The binder covers a mostly helical surface, along with an adjoining loop and strand, on a UPF0158 family protein from Flavisolibacter nicotianae. It is a nanobody, numbered sequentially along its chain.

Target sequence: MTQIPQETVQEIADHLGMGFRVFLHRETWELVTYPNEDKSASFEPSMWKKEIKAVRKERDKYHEIEGMEPHDSFRIMEDFIATVNDLPLKDRLLRAIEQKKFFAHFKGHIDHSSVYRERWFQFRDQKMMVWVQEQLGRLA

Starting nanobody: EVQLVESGGGLVQTGDSLRLSCAASGSDSDFYDGAWFRQAPGKQRELVARVIDPDLTSYADFAKVRFTISRDTAKQTVYLQMSSLRPEDTAVYYCAVDVWDIGYWGQGTQVTVSS

A model of the two together, with the target as the first chain:
């Protein structure tokens, strides 16, 4: 396994969680990041010109660490619901993910739960960290 | 449809404190992830801090001790409290939020720390 510092793993995960593309330099482990145009309503390439050019100039020296796709995010919601022991809440969450705008409905029920709200965010964060670490392991 | 306005920047001296504000406006401004980035002259933009929800925050190493990110859900505002400012903190600070898997960005506010 590649021994990339945990602070770098956390930095990658934070950027992916904010909808960024993340490029890891093969030799220095420095990061170059800029918004994913598919995940940004106000993406202006001119604001990120230096970052885009830095990667483009030496593209072969960077590995892109991929963010999650919508189906990955949905699977994480399903996995979380499977851990819920509060049956009325579990039922509401299951119904929420079958609706249009399912993430908003899911979050609405989570936000009104006390103990499960914190558990959901910790679960999501842990899944993102594993997602990043698995990709970094494949670079070794 | 969501607009972000940063404020609170300015010229300060080494050791001073500043509080940056980022107000979200528009429909459905119930965001979940907020963040502050900064870009110093000649450098690429870097993440300073991220708040996923009131009790789940993350910081860049340079910010862990001196900066605090927070949010006011009622005002849909993200704050960055900066303490013990140093000349190397001089940068344009940018706010970002994530609303239902779509990111939005502010125009930036200048912070200049003189020695």
């Amino acid at each position: 396994m590649t021994q990339i510092p945990q602070e770098t793993v956390q930095e990658i995960a934070d950027h992916l969680g904010m909808g960024f593309r993340v490029f890891l330099h093969r030799e220095t482990w420095e990061l170059v990041t800029y918004p994913n145009e598919d995940k940004s309503a106000s993406f202006e390439p001119s604001m990120w010109k230096k970052e885009i050019k830095a990667v483009r100039k030496e593209r072969d020296k960077y590995h892109e660490i991929e963010g999650m796709e919508p189906h990955d995010s949905f699977r994480i919601m399903e996995d979380f619901i499977a851990t819920v022991n509060d049956l009325p809440l579990k039922d509401r969450l299951l119904r929420a993910i079958e609706q249009k705008k399912f993430f908003a409905h899911f979050k609405g029920h989570i936000d009104h739960s006390s103990v499960y709200r914190e558990r959901w965010f910790q679960f999501r964060d842990q899944k993102m960290m594993v997602w990043v670490q698995e990709q970094l392991g494949r670079l070794a | 449809e969501v607009q972000l306005v940063e404020s609170g920047g300015g010229l300060v001296q080494t050791g001073d404190s500043l509080r940056l504000s980022c107000a979200a406006s528009g429909s459905d401004s119930d965001f979940y992830d907020g963040a502050w980035f900064r870009q110093a002259p000649g450098k690429q933009r870097e993440l300073v801090a991220r708040v996923i929800d009131p009790d789940l925050t993350s910081y860049a190493d340079f910010a862990k001790v001196r900066f605090t990110i927070s949010r006011d859900t009622a005002k849909q505002t993200v704050y960055l409290q900066m303490s013990s400012l140093r000349p190397e903190d001089t940068a344009v600070y940018y706010c970002a939020v994530d609303v239902w898997d779509i990111g939005y960005w502010g125009q930036g506010t200048q912070v200049t720390v003189s020695s």

All structures and binding outcomes here are predictions from modelled interfaces, not measurements. Each candidate is compared with the parent, the best design so far. Substitutions are always in the binder, and target residues are identified as such.

Is A35V/D101N predicted to be good or bad for binding? Very bad, and no reliable pose emerges. In the parent, CDR1's Ala35 rests against target Met18, while CDR3's Asp101 grazes target Lys39. Branched valine may crowd the methionine, but the new contacts are unknown.

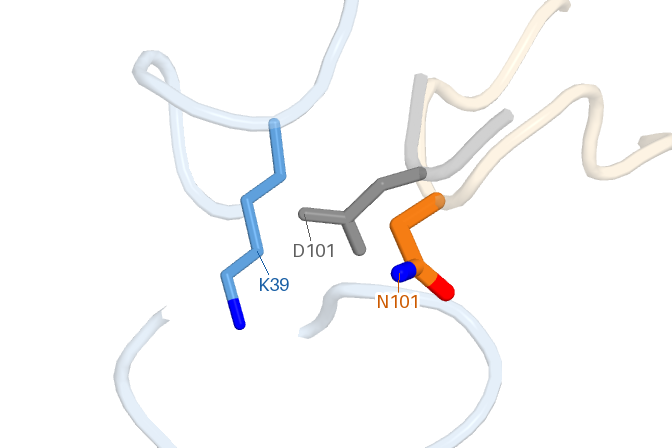
D101N, laid onto the parent's pose near target Lys39, with the old side chain gray, the new one orange and target residues blue. The close-ups each come from a single predicted structure, whose polar contacts are dashed; the text counts only contacts that most of the models share.

Would ordering S58G/A96S give a better predicted binder? No, a far worse one, again without a trustworthy pose. Glycine removes the CDR2 hydroxyl that hydrogen-bonds to target Asp14, and serine puts a polar group in CDR3 near target Met18. Either could be costly.

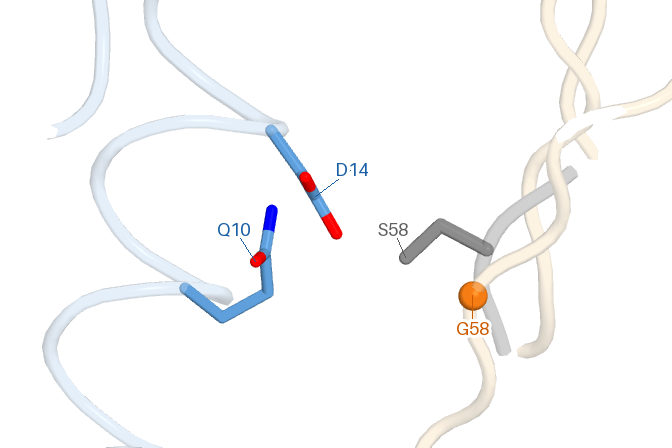
S58G beside target Gln10 and Asp14.

Is modelled binding stronger or weaker with W100F/G103V? Much stronger, and this becomes the parent. In CDR3, Trp100 lay against target Ala104, whereas the smaller Phe100 settles among target Ser73, Met77, Phe102 and Phe103. Val103 keeps the backbone hydrogen bonds to target Lys39 and Ala41 and adds contact with target Met18. Better hydrophobic packing at either position may explain the gain.

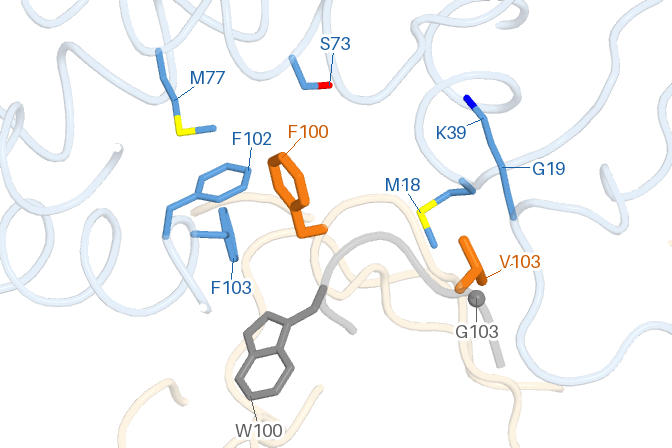
W100F/G103V with target Met18, Lys39, Met77, Phe102 and Phe103.

Is A35V/F100M expected to bind less well than the parent? Yes, far less well. Val35 still meets target Met18, but binder Arg50 loses its contact there. Met100 touches target Phe103 and Ala104, giving up Ser73, Met77 and Phe102. Crowding at 35 is plausible, though not separable from the lost ring.

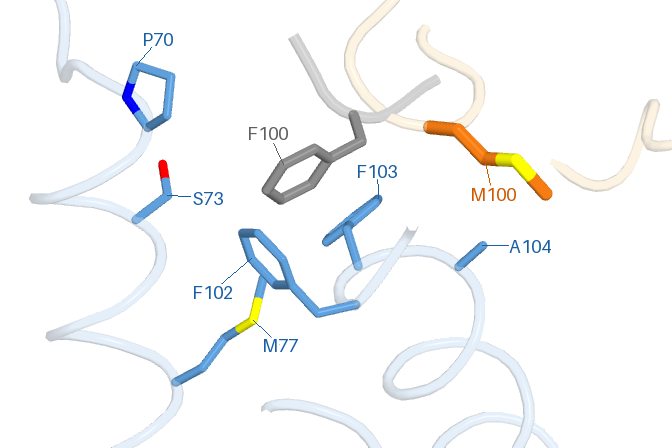
F100M among target Ser73, Met77, Phe102, Phe103 and Ala104.

Does P54D/S58T send predicted binding up, down or leave it flat? Down. In CDR2, neither residue at 54 holds a steady contact. Thr58 keeps serine's contact with target Gln10 and hydrogen bond to target Asp14, while pressing closer on the latter. These contacts do not explain the drop.

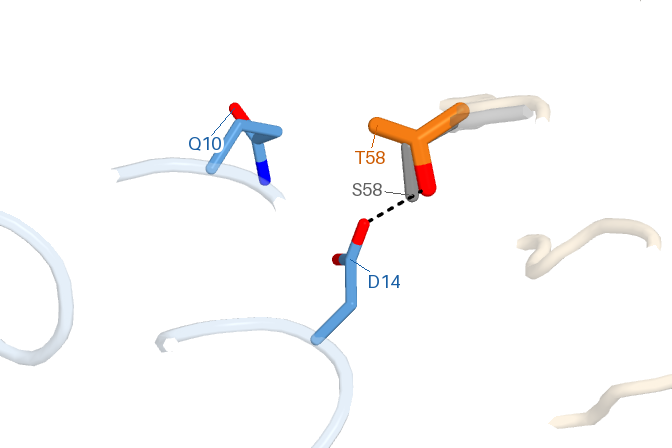
S58T beside target Gln10 and Asp14.

Good or bad for modelled binding: F31Y/A35M? Very bad, with no dependable pose. CDR1's Phe31 only brushed target Lys107, while Ala35 sat directly against target Met18. A long methionine may not fit in alanine's space.

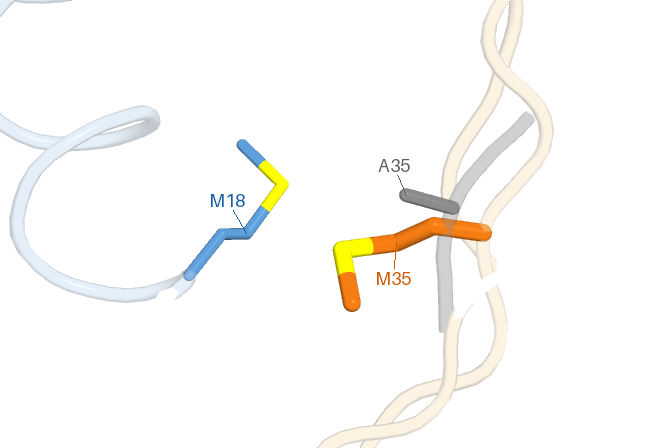
A35M next to target Met18.

Would D53Y/D55P be expected to give a better binder? No, an equivalent one, so the parent stays. In CDR2, Tyr53 trades a salt bridge with target Arg117 for packing along target Arg117 and Glu118, still touching Phe121. Pro55 removes a negative charge near that glutamate. Gains and losses may cancel.

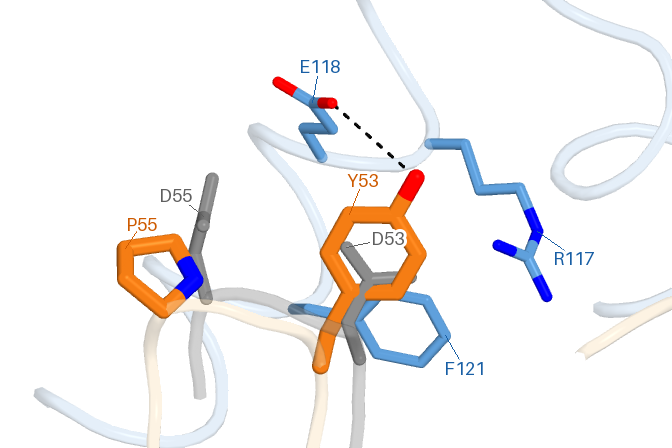
D53Y/D55P with target Arg117, Glu118 and Phe121.

Stronger or weaker in the prediction: F31E/D53E? Much weaker. Glu53 preserves the bridge to target Arg117. Glu31 lies closer against target Lys107 but brings negative charge near target Asp111, and binder Tyr32 loses target Phe103, Lys107 and Phe121. Repulsion and a displaced CDR1 are likely contributors.

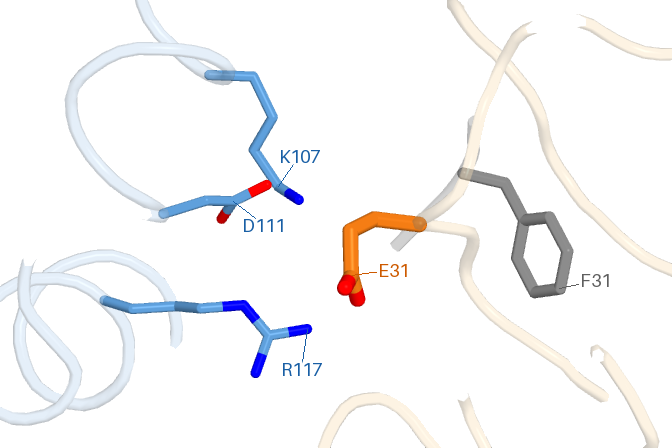
F31E near target Lys107, Asp111 and Arg117.

Is D33S/S58L predicted to bind less well than the parent? Yes, by a wide margin. CDR1's Ser33 forfeits the salt bridge to target Arg124 and merely skims target Met18. Leu58 cannot hydrogen-bond to target Asp14 and hardly reaches it or Gln10. Both polar anchors probably matter.

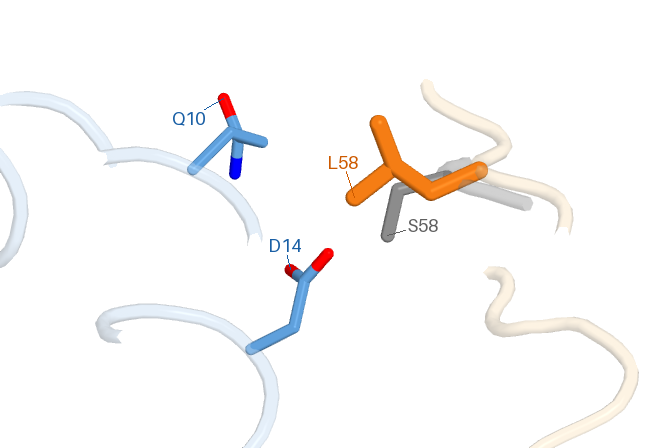
S58L beside target Gln10 and Asp14.

Up, down or flat: how does D55N/S58G affect computed binding? Sharply down. Asn55 removes the like charge near target Glu118, but Gly58 loses target Gln10 and Asp14. Since Asp55 could be replaced in an earlier, neutral pair, the missing serine is the likelier cause.

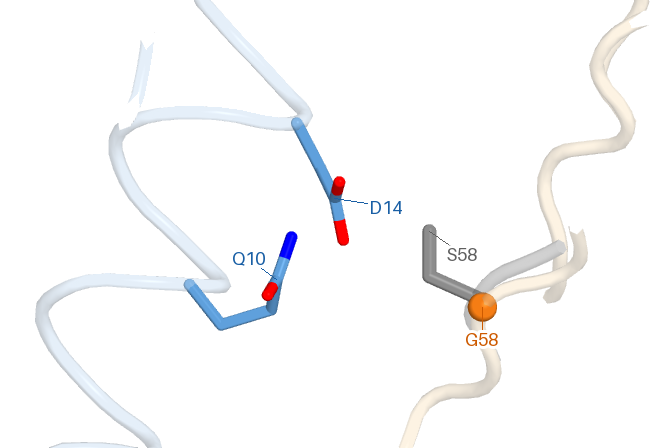
S58G with target Gln10 and Asp14.

Is D30E/R50Y good or bad for predicted binding? Very bad, and the pose is uncertain. Asp30 in CDR1 lay against target Lys107, while Arg50 in CDR2 touched target Met18 and formed a salt bridge with target Asp14. Glutamate keeps its position's charge and tyrosine does not, making the latter more suspect.

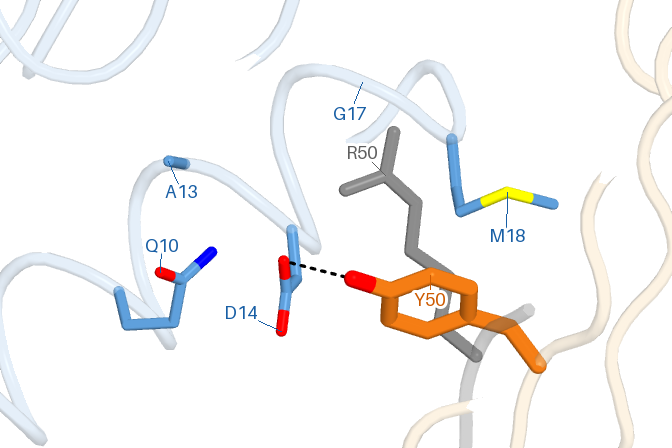
R50Y near target Asp14, Gly17 and Met18.

Would ordering D53G/P54D give a better modelled binder? Yes, and it becomes the parent. Gly53 surrenders the bridge to target Arg117 and most contact with Phe121, but Asp54, where proline had no steady partner, takes that bridge over. Binder Asp30 also pairs with target Arg117, and binder Asp98 with target Arg124. Asp54 made no such bridge in the earlier pair, so glycine's flexibility may let it turn toward the arginine.

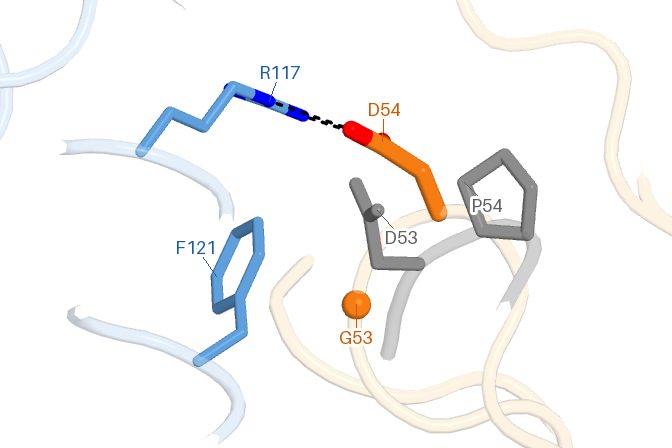
D53G/P54D with target Arg117 and Phe121.

Is F31I/D101G expected to bind more strongly or more weakly? More weakly. Ile31 just reaches target Lys107, where phenylalanine now has no steady contact. Gly101 loses a hydrogen bond to target Ser73 and a salt bridge to target Arg124, and the bridges from binder Asp30 and Asp98 also disappear. This thinner polar network may account for the decline.

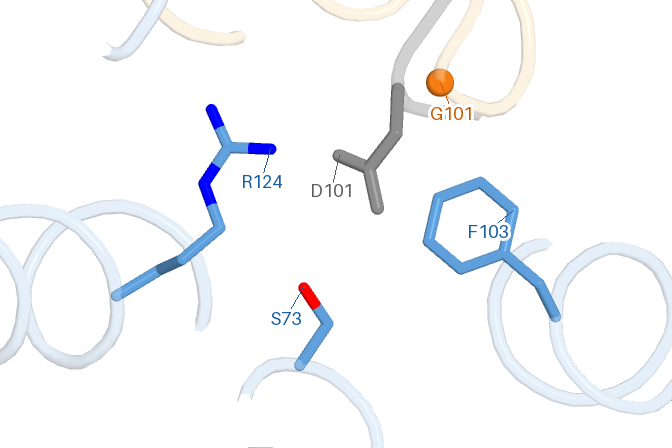
D101G near target Ser73, Phe103 and Arg124.

Does A96V/I102M bind less well than the parent in the model? Yes, less well. In CDR3, Val96 presses more firmly on target Met18, and Met102 adds target Ser40 to isoleucine's contacts with Lys39 and Ala41. However, binder Asp101 loses target Ser73 and Arg124, suggesting that the extra bulk shifts the loop.

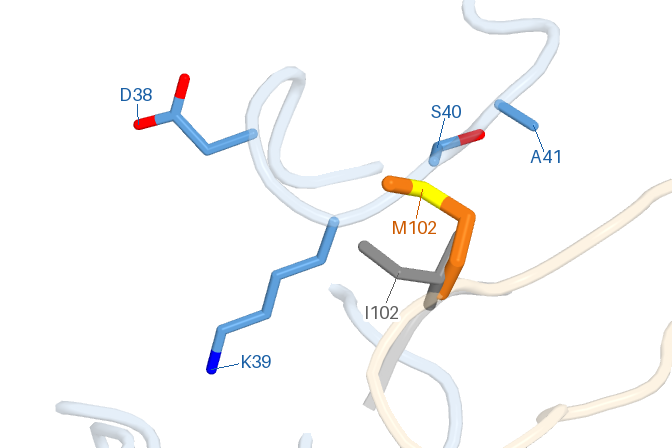
I102M along target Asp38, Lys39, Ser40 and Ala41.

Does predicted binding go up, down or stay flat with Y32W/D98N? Up, giving a new parent. Tyr32 touched target Lys107, Phe121 and Arg124. Trp32 leaves the arginine but spreads across target Phe103, Phe106, Ile110 and Trp120 as well, and hydrogen-bonds to target Asp111. In CDR3, Asn98 exchanges a bridge to target Arg124 for a hydrogen bond to the backbone of target Gly17. The indole seems well suited to this hydrophobic patch, though either substitution may contribute.

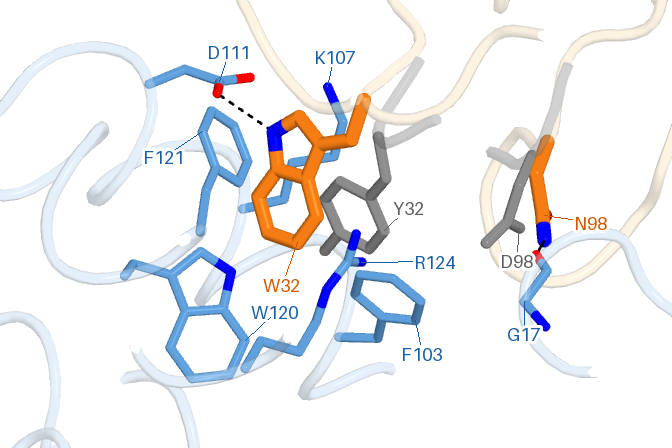
Y32W/D98N with target Gly17, Phe103, Lys107, Asp111, Trp120, Phe121 and Arg124.

Good or bad for computed binding: D30R/V97A? Neither, and the parent stays. Asp30 bridges to target Lys107 while sitting near target Asp111. Arg30 bridges to that aspartate instead, but approaches target Arg117, so each charge apparently finds both attraction and repulsion. CDR3's Ala97, like valine, only grazes target Met18.

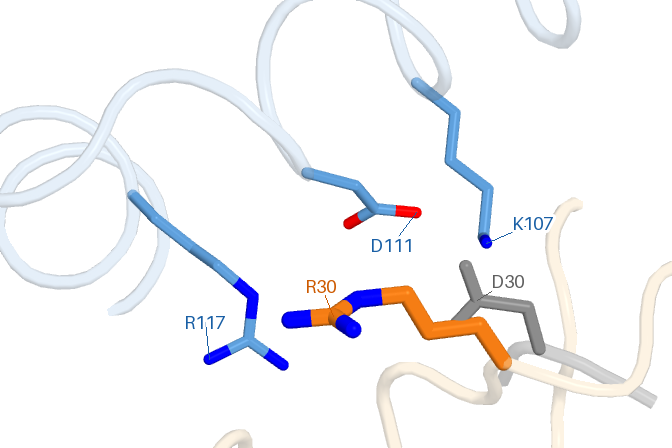
D30R among target Lys107, Asp111 and Arg117.

Would R50N/S58L be predicted to make a better binder? No, a worse one. Asn50 relieves a like-charge approach to target Arg124 but loses the bridge to target Asp14 and most packing against Gly17 and Met18. Leu58 drops the hydrogen bond to the same aspartate, and leaving it without these partners probably outweighs the relief.

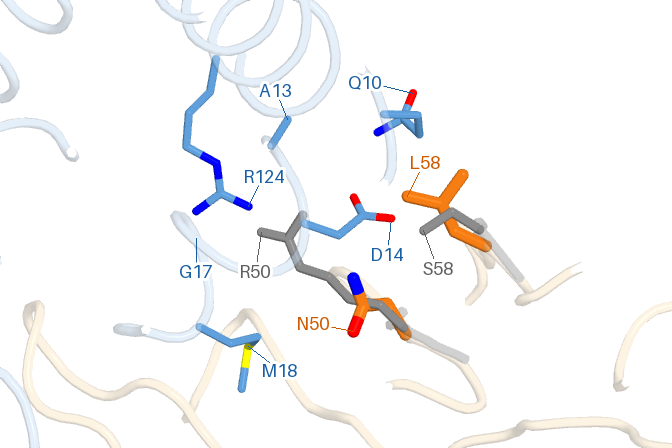
R50N/S58L with target Gln10, Asp14, Gly17, Met18 and Arg124.

Stronger or weaker, as modelled: A35G/F100M? Neither; about equal. Gly35 withdraws from target Met18, which framework Phe37 now touches. Met100 matches phenylalanine's present contacts with target Phe103, Ala104 and Lys107. Its tolerance here suggests that valine was the main trouble in A35V/F100M, although the parent has since changed.

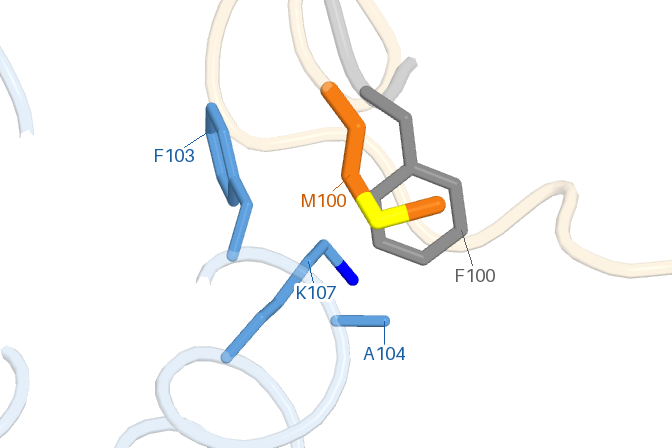
F100M against target Phe103, Ala104 and Lys107.

The best design carries Y32W, D53G, P54D, D98N, W100F and G103V. It is predicted to bind far better than the start, with a confidently modelled interface.

Final nanobody: EVQLVESGGGLVQTGDSLRLSCAASGSDSDFWDGAWFRQAPGKQRELVARVIGDDLTSYADFAKVRFTISRDTAKQTVYLQMSSLRPEDTAVYYCAVNVFDIVYWGQGTQVTVSS

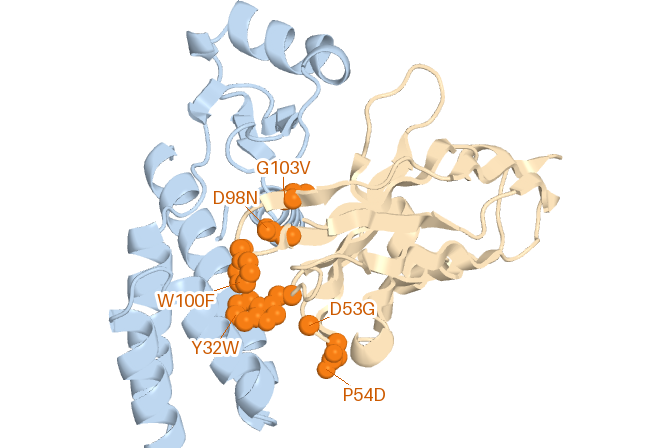
The final complex, with the target pale blue, the binder pale orange and side chains that differ from the start as orange spheres.

For this target, the predictions favor hydrophobic packing held in place by specific polar contacts, though paired substitutions leave individual credit uncertain. They favor a large aromatic at binder position 32 for the patch around target Phe103, Trp120 and Phe121, phenylalanine or possibly methionine at 100, and valine at 103 against target Met18. Binder Arg50 and Ser58 serve target Asp14, Asp33 serves target Arg124, and Asp54, beside Gly53, serves target Arg117. Asn98 suits the target backbone at Gly17, while position 30 appears to accept either charge.

The predictions discourage anything larger than alanine at 35, replacing Arg50 or Ser58, and negative charge at 31. Removing Asp33 or Asp101, or adding bulk at 96 and 102, also accompanies weaker predicted binding.